# Reading an antibody interface on a Pseudobutyrivibrio HTH protein

The target, an HTH domain-containing protein from Pseudobutyrivibrio: MKKGERLLYEIEYFNSRNRSISATEIGDYFGVAKNTVQDDIDRLKNHGCIFEATDGRNGGYVLKSAPSLERLAVGEEKEQLLKQMIEEAKGEKKELLRQMTEELAIKTLEKDK

The starting antibody Fv: VH: QVQLVQSGAEVKKPGSSVKVSCKASGGNFSESKFSWVRQAPGQGLEWMGWILPKYNNKNYAQKFQGRVIITADESSNTAYMELNSLKSEDTAVYYCAKIDMFFDEYDPNSTTVALDIWGQGTMVTVSS VL: DIVLTQTPLSLPVSLGDQASISCRSSQSLLESDGNTNLHWYLQKPGQSPKLLIYKVSNRASGVPDRFSGSGSGTDFTLKISRVEAEDLGVYFCSQGLEAHLTTFGAGTKLELK

A model of the two together, with the target as the first chain:
């Protein structure tokens, strides 16, 4: 799994589990070392994710907010346009737009900020 | 309760490939992690790798890197292990097992990573 | 790579005996969060392995209290207070330290003398 993919799926992991989550739990789930997850959290913060830490290194994290997938993909200026395009699209076109949006978001997360 | 049912025994020639299936029933297939373990006759257990189907996320044991391909099909709730360039020393029973992971912030055992549910095993015999 | 060394490789017993099986790790299995992912499996003749003990000392569901696990760091022990016929088979220790790479010991065969 590439770093950008893992970072995106970590956001999804936090969003689907409304609780404090430790770096150990993330590492166990994605098959990466605890220090790699700590670096991931830092990178997610640099991309606009806001976390609340519960007990420092030995505690967990609560994801309080994250940029939308569209914002990660195309940035703030184009975010609303992309959301509107996806909402209005139908069938295969809609699915292709969602896939493209995800791919672009992954590329953004892969890059240093 | 999760159950794992594997494909039947196979006899293969050296240099060929084998693909063993592991069908899961019950539980959440895409969110579960599955491991492959083999056992040569009269020998111990040898871990081969794992897969998380939801993201096609996988790790292989270094010994098998380059020869093993672990895949999953979410539509059929089936995991697969393919072993290429078979040799006589690859004669073994091949098991799939579900990795047991508990996530509760108040439970000190919440990140247990153990092989709780095992398939029945698939005998693969490699002979000329 | 972590190596698990089990002793003895063969343990002949009479029914009702106490049995003790050792597993020694080439490096400490104590994780930074205080966890130790050292597990025990029983493989009865002609059957798949079954989880017996997880995280050193926790009995899996349905495992009788005559089975106990102990140890820390590099040295771990499985004890059976009173061996029954259904306990015969091969016992494996395993570990899942960092990146969830699993290693097994060579096994200890518990057999009638």
């Amino acid at each position: 799994m590439k770093k950008g993919e893992r970072l995106l799926y970590e956001i999804e992991y936090f969003n689907s589990r409304n609780r404090s989550i430790s770096a150990t739990e993330i590492g166990d789930y994605f098959g990466v070392a605890k220090n790699t997850v700590q670096d991931d959290i830092d990178r997610l913060k640099n991309h606009g994710c806001i976390f609340e830490a519960t007990d420092g290194r030995n505690g967990g994290y609560v994801l309080k907010s994250a940029p939308s997938l569209e914002r990660l993909a195309v940035g703030e200026e184009k975010e609303q346009l992309l959301k509107q395009m996806i909402e209005e699209a139908k069938g295969e076109k809609k699915e292709l737009l969602r896939q493209m949006t995800e791919e672009l978001a992954i590329k953004t997360l892969e890059k240093d900020k | 309760q999760v159950q794992l049912v594997q494909s039947g025994a196979e006899v293969k020639k050296p240099g060929s490939s084998v693909k063993v299936s592991c069908k899961a029933s019950g539980g959440n297939f895409s969110e579960s992690k599955f491991s492959w373990v083999r056992q040569a006759p009269g020998q111990g257990l040898e871990w081969m790798g794992w897969i998380l189907p939801k993201y096609n996320n996988k790790n292989y044991a270094q010994k098998f890197q380059g020869r093993v391909i672990i895949t999953a099909d979410e539509s059929s709730n089936t995991a697969y292990m393919e072993l290429n360039s078979l040799k006589s020393e690859d004669t073994a029973v091949y098991y799939c097992a579900k990795i047991d992971m508990f996530f509760d912030e108040y439970d000190p055992n919440s990140t247990t990573v153990a092989l709780d549910i095992w398939g029945q095993g698939t005998m693969v015999t490699v002979s000329s | 790579d972590i190596v698990l060394t089990q002793t003895p490789l063969s343990l002949p017993v009479s029914l009702g005996d106490q049995a003790s099986i050792s597993c020694r790790s080439s490096q400490s299995l104590l994780e930074s969060d205080g966890n130790t992912n050292l597990h025990w499996y029983l493989q009865k003749p002609g059957q798949s392995p079954k989880l017996l003990i997880y995280k050193v000392s926790n009995r899996a569901s349905g495992v009788p209290d005559r089975f106990s696990g102990s140890g820390s760091g590099t040295d771990f022990t499985l004890k059976i207070s009173r061996v029954e016929a259904e306990d015969l088979g091969v016992y494996f220790c395993s570990q899942g330290l960092e990146a969830h790479l699993t290693t097994f010991g060579a096994g200890t065969k518990l057999e009638l003398k």

The site includes an aromatic patch (Y9, Y29, F30), an acidic helical stretch (T24, E25, D28) and a loop running from G31 toward K34. Antibody residues carry HC or LC for heavy or light chain, and unmarked residues are the target's. Numbering is sequential along each chain, with no antibody scheme. All structures and outcomes here are predictions, untested by experiment.

## CDR-H2 and the neighboring loops

What happens with HC Y55M and LC H100W? HC Y55 lies against M1, Y9, Y29 and F30 and hydrogen-bonds to E12, while LC H100 bonds to D28 and the G27 backbone and touches G31. Against the start, our current lead, the variant is predicted to destabilize the complex greatly. No reliable pose emerges, and either swap could be responsible.

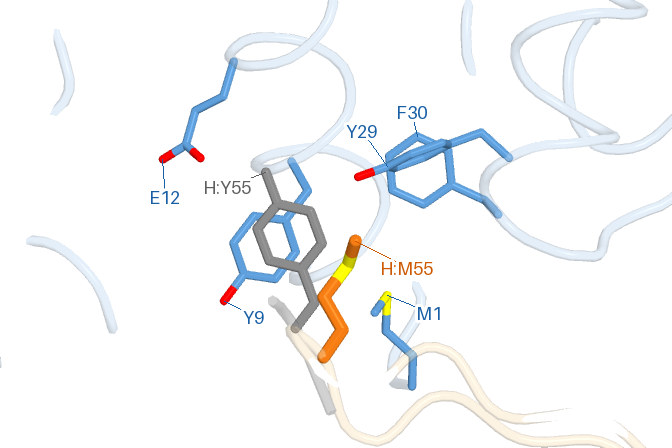
HC Y55M, with the old side chain gray, the new one orange, and target residues M1, Y9, E12, Y29 and F30 blue. Each close-up shows one of several predicted models, with close polar atoms joined by dashes; the text follows the consensus of the predictions, so the two can differ.

How about HC F103P with LC S32L, where the phenylalanine rests on E25 and the serine grazes K34? Strong destabilization is predicted, with no clear placement of the antibody. Proline may distort CDR-H3, though the leucine also puts a greasy group near a charge.

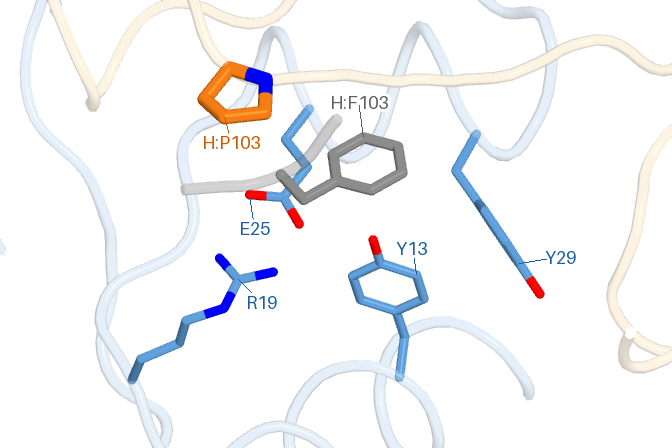
HC F103P laid onto the lead's pose, near Y13, R19, E25 and Y29.

What do two smaller residues, HC N57S and LC A99G, do? HC N57 touches M1 and hydrogen-bonds to the F30 backbone, and LC A99 only brushes G31. The pair is predicted to destabilize the complex severely, leaving its geometry uncertain. Serine may be too short for that bond, and glycine may loosen CDR-L3.

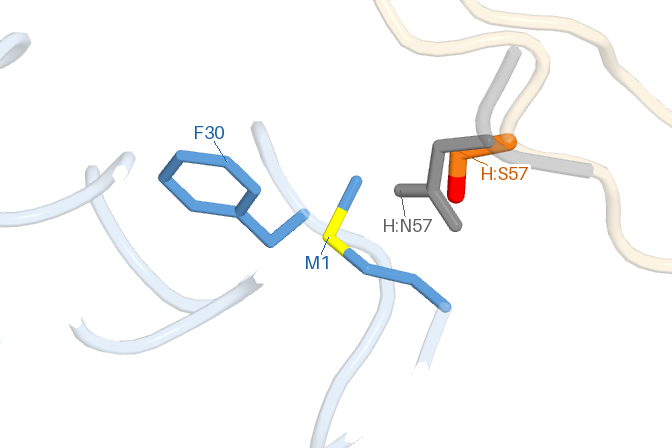
HC N57S beside M1 and F30.

Suppose HC F103W enlarges the ring against E25, while LC D33N neutralizes the hydrogen-bond partner of T24? Predicted stability falls steeply, and no dependable structure results. The indole may crowd its neighbors, or the amide may accept the T24 bond less well than a carboxylate.

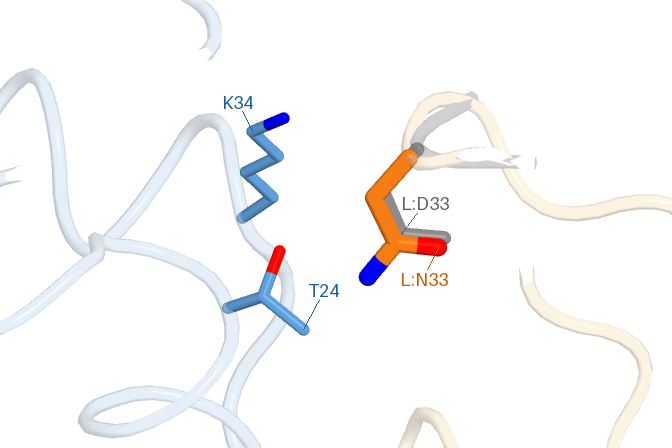
LC D33N laid onto the lead's pose, with T24 and K34.

What if HC Y55Q puts an amide at the aromatic patch and E12, while LC A99L enlarges the residue skimming G31? This variant is predicted to be far less stable, and its contacts cannot be trusted. Glutamine can hydrogen-bond but lacks tyrosine's broad face, a plausible cost alongside any crowding from leucine.

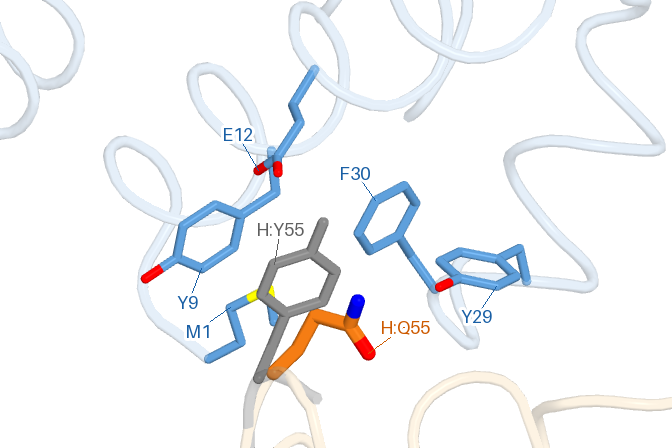
HC Y55Q laid onto the lead's pose, among M1, Y9, E12, Y29 and F30.

How does HC L52M/Y55S fare, changing both the leucine against Y29 and the tyrosine spanning the patch? It is predicted to destabilize the complex heavily, with no settled pose. Methionine, glutamine and serine at HC 55 all accompany large losses, which suggests that the tyrosine matters, although each comes with a second swap.

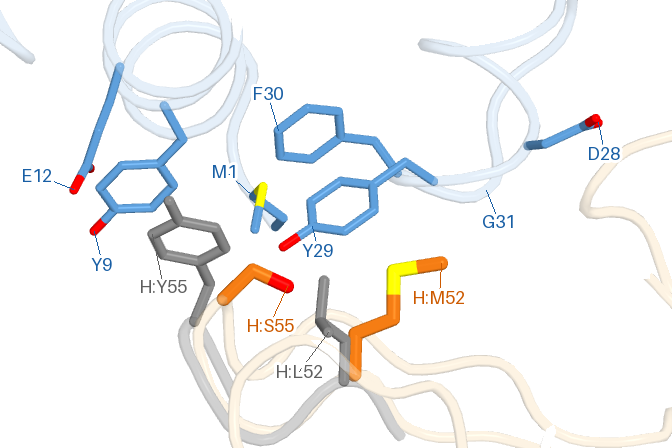
HC L52M/Y55S laid onto the lead's pose, with target residues including Y9, E12, Y29 and F30.

## CDR-H1 and the rim of the aromatic patch

What follows from HC K33R/N109Y with LC E31D? HC K33 hydrogen-bonds to the D28 backbone, while the other two have no steady partner on the target. Although every charge is preserved, a large destabilization is predicted. Without a credible pose, the contacts offer no explanation.

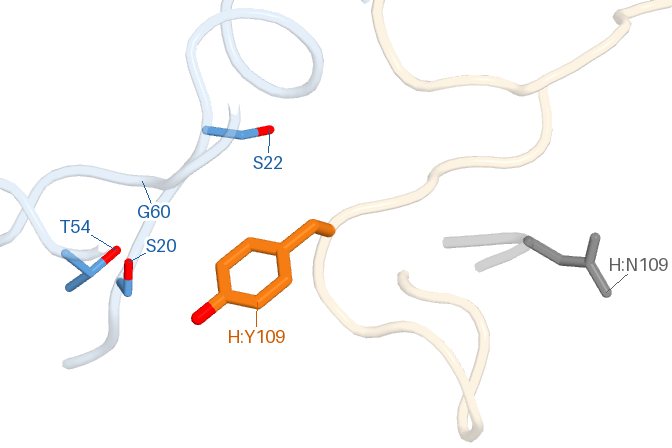
HC N109Y laid onto the lead's pose, near S20, S22, T54 and G60.

And HC E31N/L52M/F103L? HC E31 forms a salt bridge with R17 and a hydrogen bond to Y29, HC L52 leans on Y29, and HC F103 covers E25. The swaps are predicted to destabilize the complex sharply, and the arrangement is unresolved. Losing the charge opposite R17 is one possible cause, and altered packing is another.

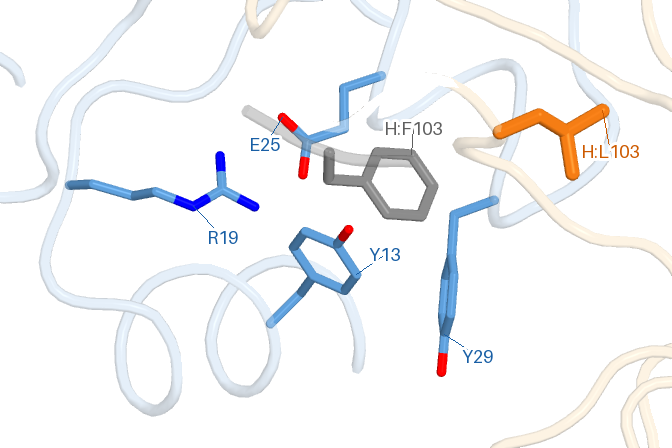
HC F103L laid onto the lead's pose, near Y13, R19, E25 and Y29.

Where does HC E31Y/N57M/T111H take us? The old side chains make polar links to R17, the F30 backbone and D28 respectively, and the threonine also touches E25. The computed complex is much less stable and has no well-defined pose. Tyrosine cannot form the salt bridge, nor methionine donate the backbone bond, which may account for the loss.

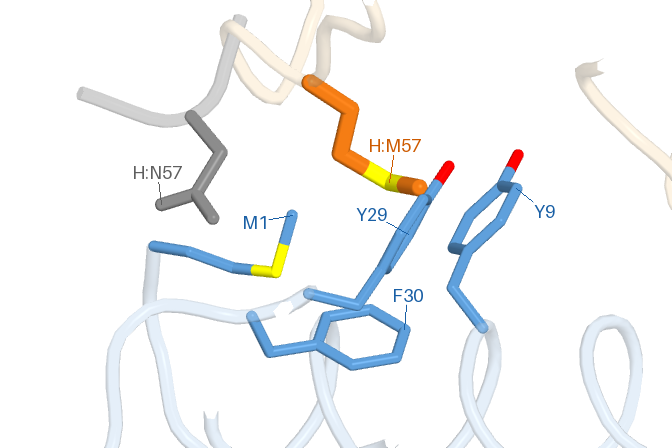
HC N57M with M1, Y9, Y29 and F30.

What of HC L52Y/N57L with LC D33T, at positions that contact Y29, M1 and the F30 backbone, and T24? A major destabilization is predicted, with the antibody's position left in doubt. Like serine and methionine, leucine at HC 57 lacks the amide, so the backbone bond may matter, but no variant isolates it.

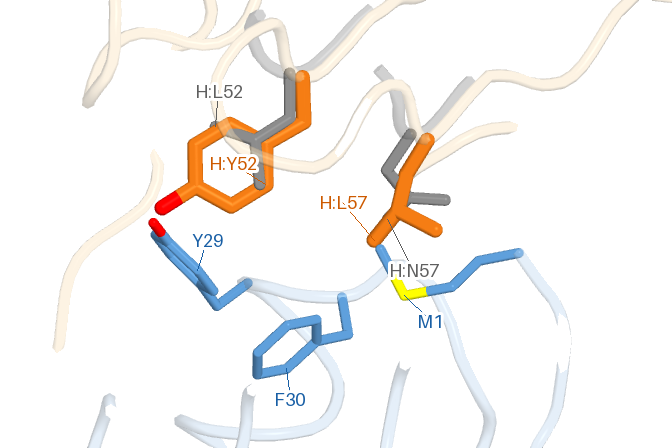
HC L52Y/N57L laid onto the lead's pose, beside M1, Y29 and F30.

## Around target D28

What happens when HC M101H/T111H and LC H100R change the neighbors of D28 together? HC M101 lies against D28 and Y29, while HC T111 and LC H100 both hydrogen-bond to D28. The variant is predicted to stabilize the complex and becomes the current lead, with all three swaps carried forward.

HC H101 now touches D28, HC H111 rests on T24 and E25, and LC R100 has no steady contact. Nearby, LC E98 gains packing against A33 and a hydrogen bond to the K34 backbone. The benefit may come from a resettled CDR-L3, or from added positive charge near an acidic surface. HC T111H also appears in an earlier destabilizing variant, so its company seems to matter.

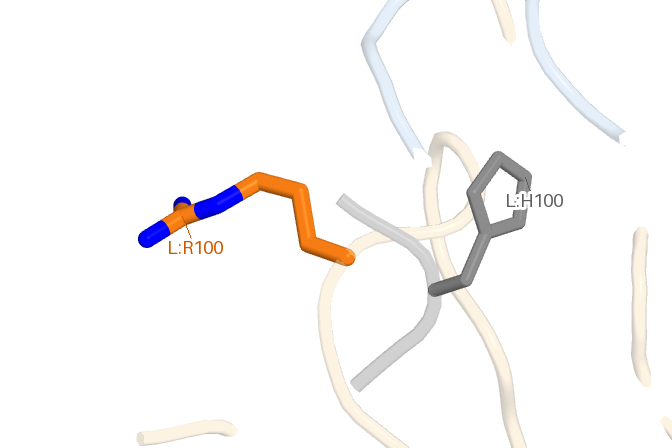
LC H100R, with the old binder laid onto the new pose and no target residue close enough to draw.

From this lead, what does HC K33R/H101M do? The lysine bonds to the D28 backbone, and the histidine sits against D28. The pair is predicted to stabilize the complex further, and both swaps enter the current lead.

HC R33 keeps the backbone bond and the restored HC M101 lies against Y29, while HC Y55 loses touch with M1. Methionine may suit the aromatic ring, and arginine may offer better bonding geometry, but their shares cannot be separated. The earlier loss involving HC K33R may therefore reflect its partners or its background.

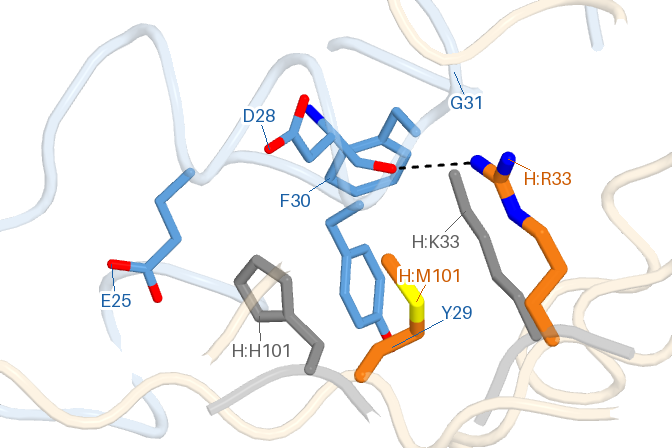
HC K33R/H101M with E25, D28, Y29, F30 and G31.

## CDR-H3 and the light-chain edge

What should we expect from HC N109Y with LC E98G/R100H? In the current lead, HC N109 has no steady contact and LC R100 skims G31 and V32. LC E98 touches A33 and holds K34 by both a backbone bond and a salt bridge. The variant is predicted to destabilize the complex greatly.

HC Y109 reaches S20 and G60, but LC G98 only grazes the target and LC H100 finds no partner. The LC E31 salt bridge to K34 also goes, as does the packing of HC Y55 on Y29. Releasing K34 plausibly outweighs the new contacts.

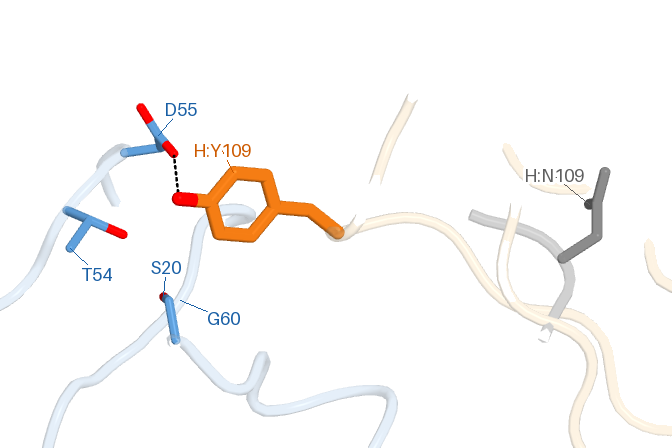
HC N109Y near S20, T54, D55 and G60, with the old binder laid onto the new pose.

How does HC F103S with LC S32T/R100K compare? HC F103 now spans E25, D28 and Y29, whereas LC S32 brushes K34 and N35, and LC R100 brushes G31 and V32. Predicted stability drops a long way. HC S103 merely grazes R19, LC T32 stays marginal at K34, and LC K100 has no steady contact. Lost ring packing is the likeliest cause, though the light-chain swaps may contribute.

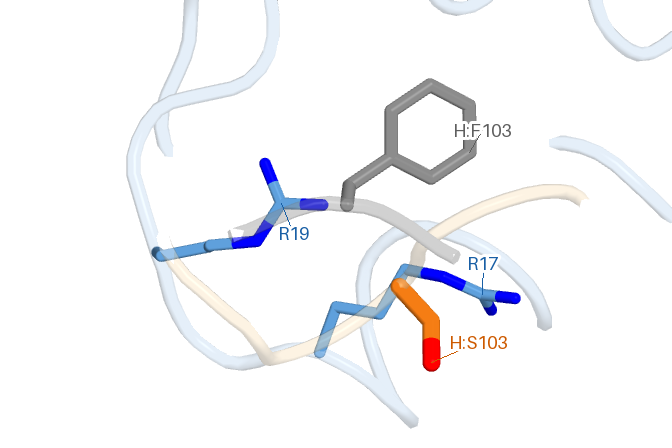
HC F103S near R17 and R19, with the old binder laid onto the new pose.

And HC N109Y/H111T with LC E98G? The asparagine is free of the target, the histidine now rests on D28, and the glutamate engages A33 and K34. The combination is predicted to destabilize the complex severely, and no trustworthy pose remains. A weaker hold on K34 is again a candidate, but so are both CDR-H3 swaps.

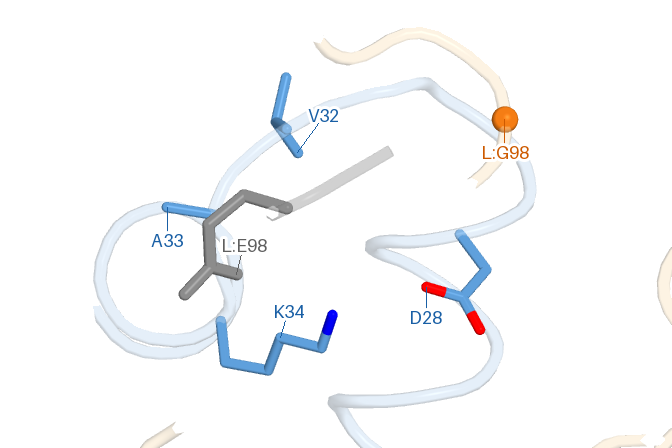
LC E98G laid onto the lead's pose, with D28, V32, A33 and K34.

What about HC D100T/N109Y, where neither old residue steadily touches the target? A large destabilization is predicted. HC Y109 touches and hydrogen-bonds to S20, and HC Y55 regains M1, so the contacts do not explain it. Perhaps one of the old residues helps shape CDR-H3.

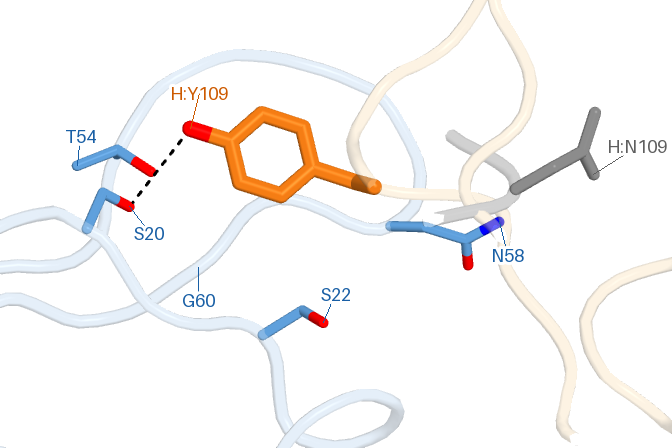
HC N109Y near S20, S22, T54, N58 and G60, with the old binder laid onto the new pose.

What does HC N109Y do with only LC R100H, replacing the uncontacted asparagine and the arginine that skims G31 and V32? The pair is predicted to destabilize the complex strongly. HC Y109 meets N58 and LC H100 meets G31, but LC E31 and LC E98 both lose their salt bridges to K34. Those bridges can thus break with both glutamates present, perhaps because the antibody sits differently.

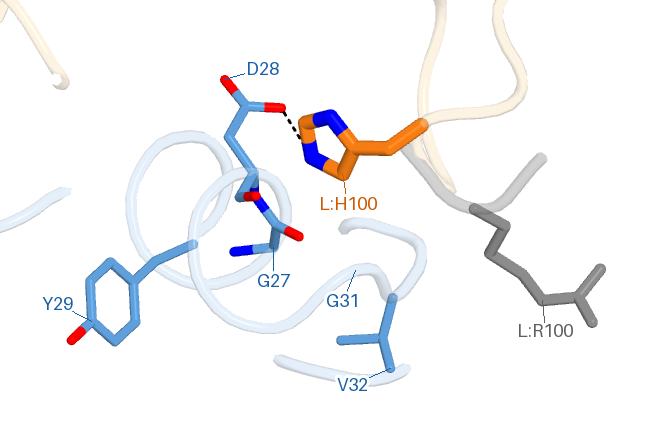
LC R100H with G27, D28, Y29, G31 and V32.

## The interface as a whole

The best design carries HC K33R/T111H and LC H100R. Together these swaps are predicted to stabilize the complex greatly relative to the start, with moderate confidence in the modelled interface.

Its sequence: VH: QVQLVQSGAEVKKPGSSVKVSCKASGGNFSESRFSWVRQAPGQGLEWMGWILPKYNNKNYAQKFQGRVIITADESSNTAYMELNSLKSEDTAVYYCAKIDMFFDEYDPNSHTVALDIWGQGTMVTVSS VL: DIVLTQTPLSLPVSLGDQASISCRSSQSLLESDGNTNLHWYLQKPGQSPKLLIYKVSNRASGVPDRFSGSGSGTDFTLKISRVEAEDLGVYFCSQGLEARLTTFGAGTKLELK

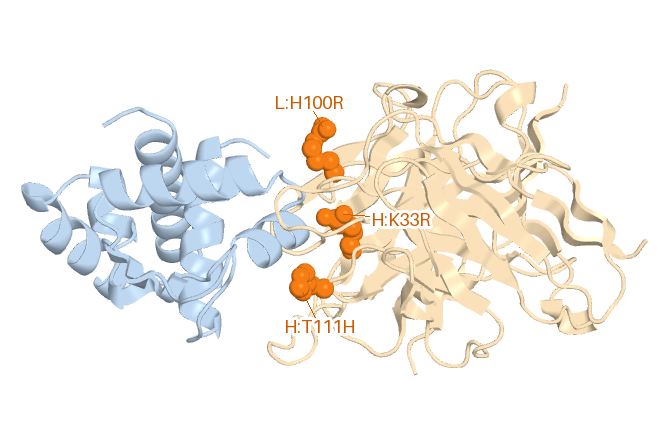
The final complex, with the target pale blue, the binder pale orange and the side chains that differ from the start as orange spheres.

What, then, does this target want? Since every variant combines swaps, the answers for single positions are inferences. At the aromatic patch, the predictions favor a tyrosine at HC 55, able both to pack and to bond to E12. They also favor an amide at HC 57 for the F30 backbone, hydrophobic HC L52 and HC M101 against Y29, and an acid at HC 31 opposite R17.

Along the acidic helix, they favor rings at HC 103 and HC 111, arginine at HC 33 for the D28 backbone, and aspartate at LC 33 for T24. At the light-chain edge, they favor glutamates at LC 31 and LC 98 paired with K34, along with arginine at LC 100 despite its scant contact.

The predictions argue against removing the rings at HC 55 or HC 103, or disturbing the K34 salt bridges. They also disfavor tyrosine at HC 109, which accompanies a large loss every time it appears, even when it adds contacts.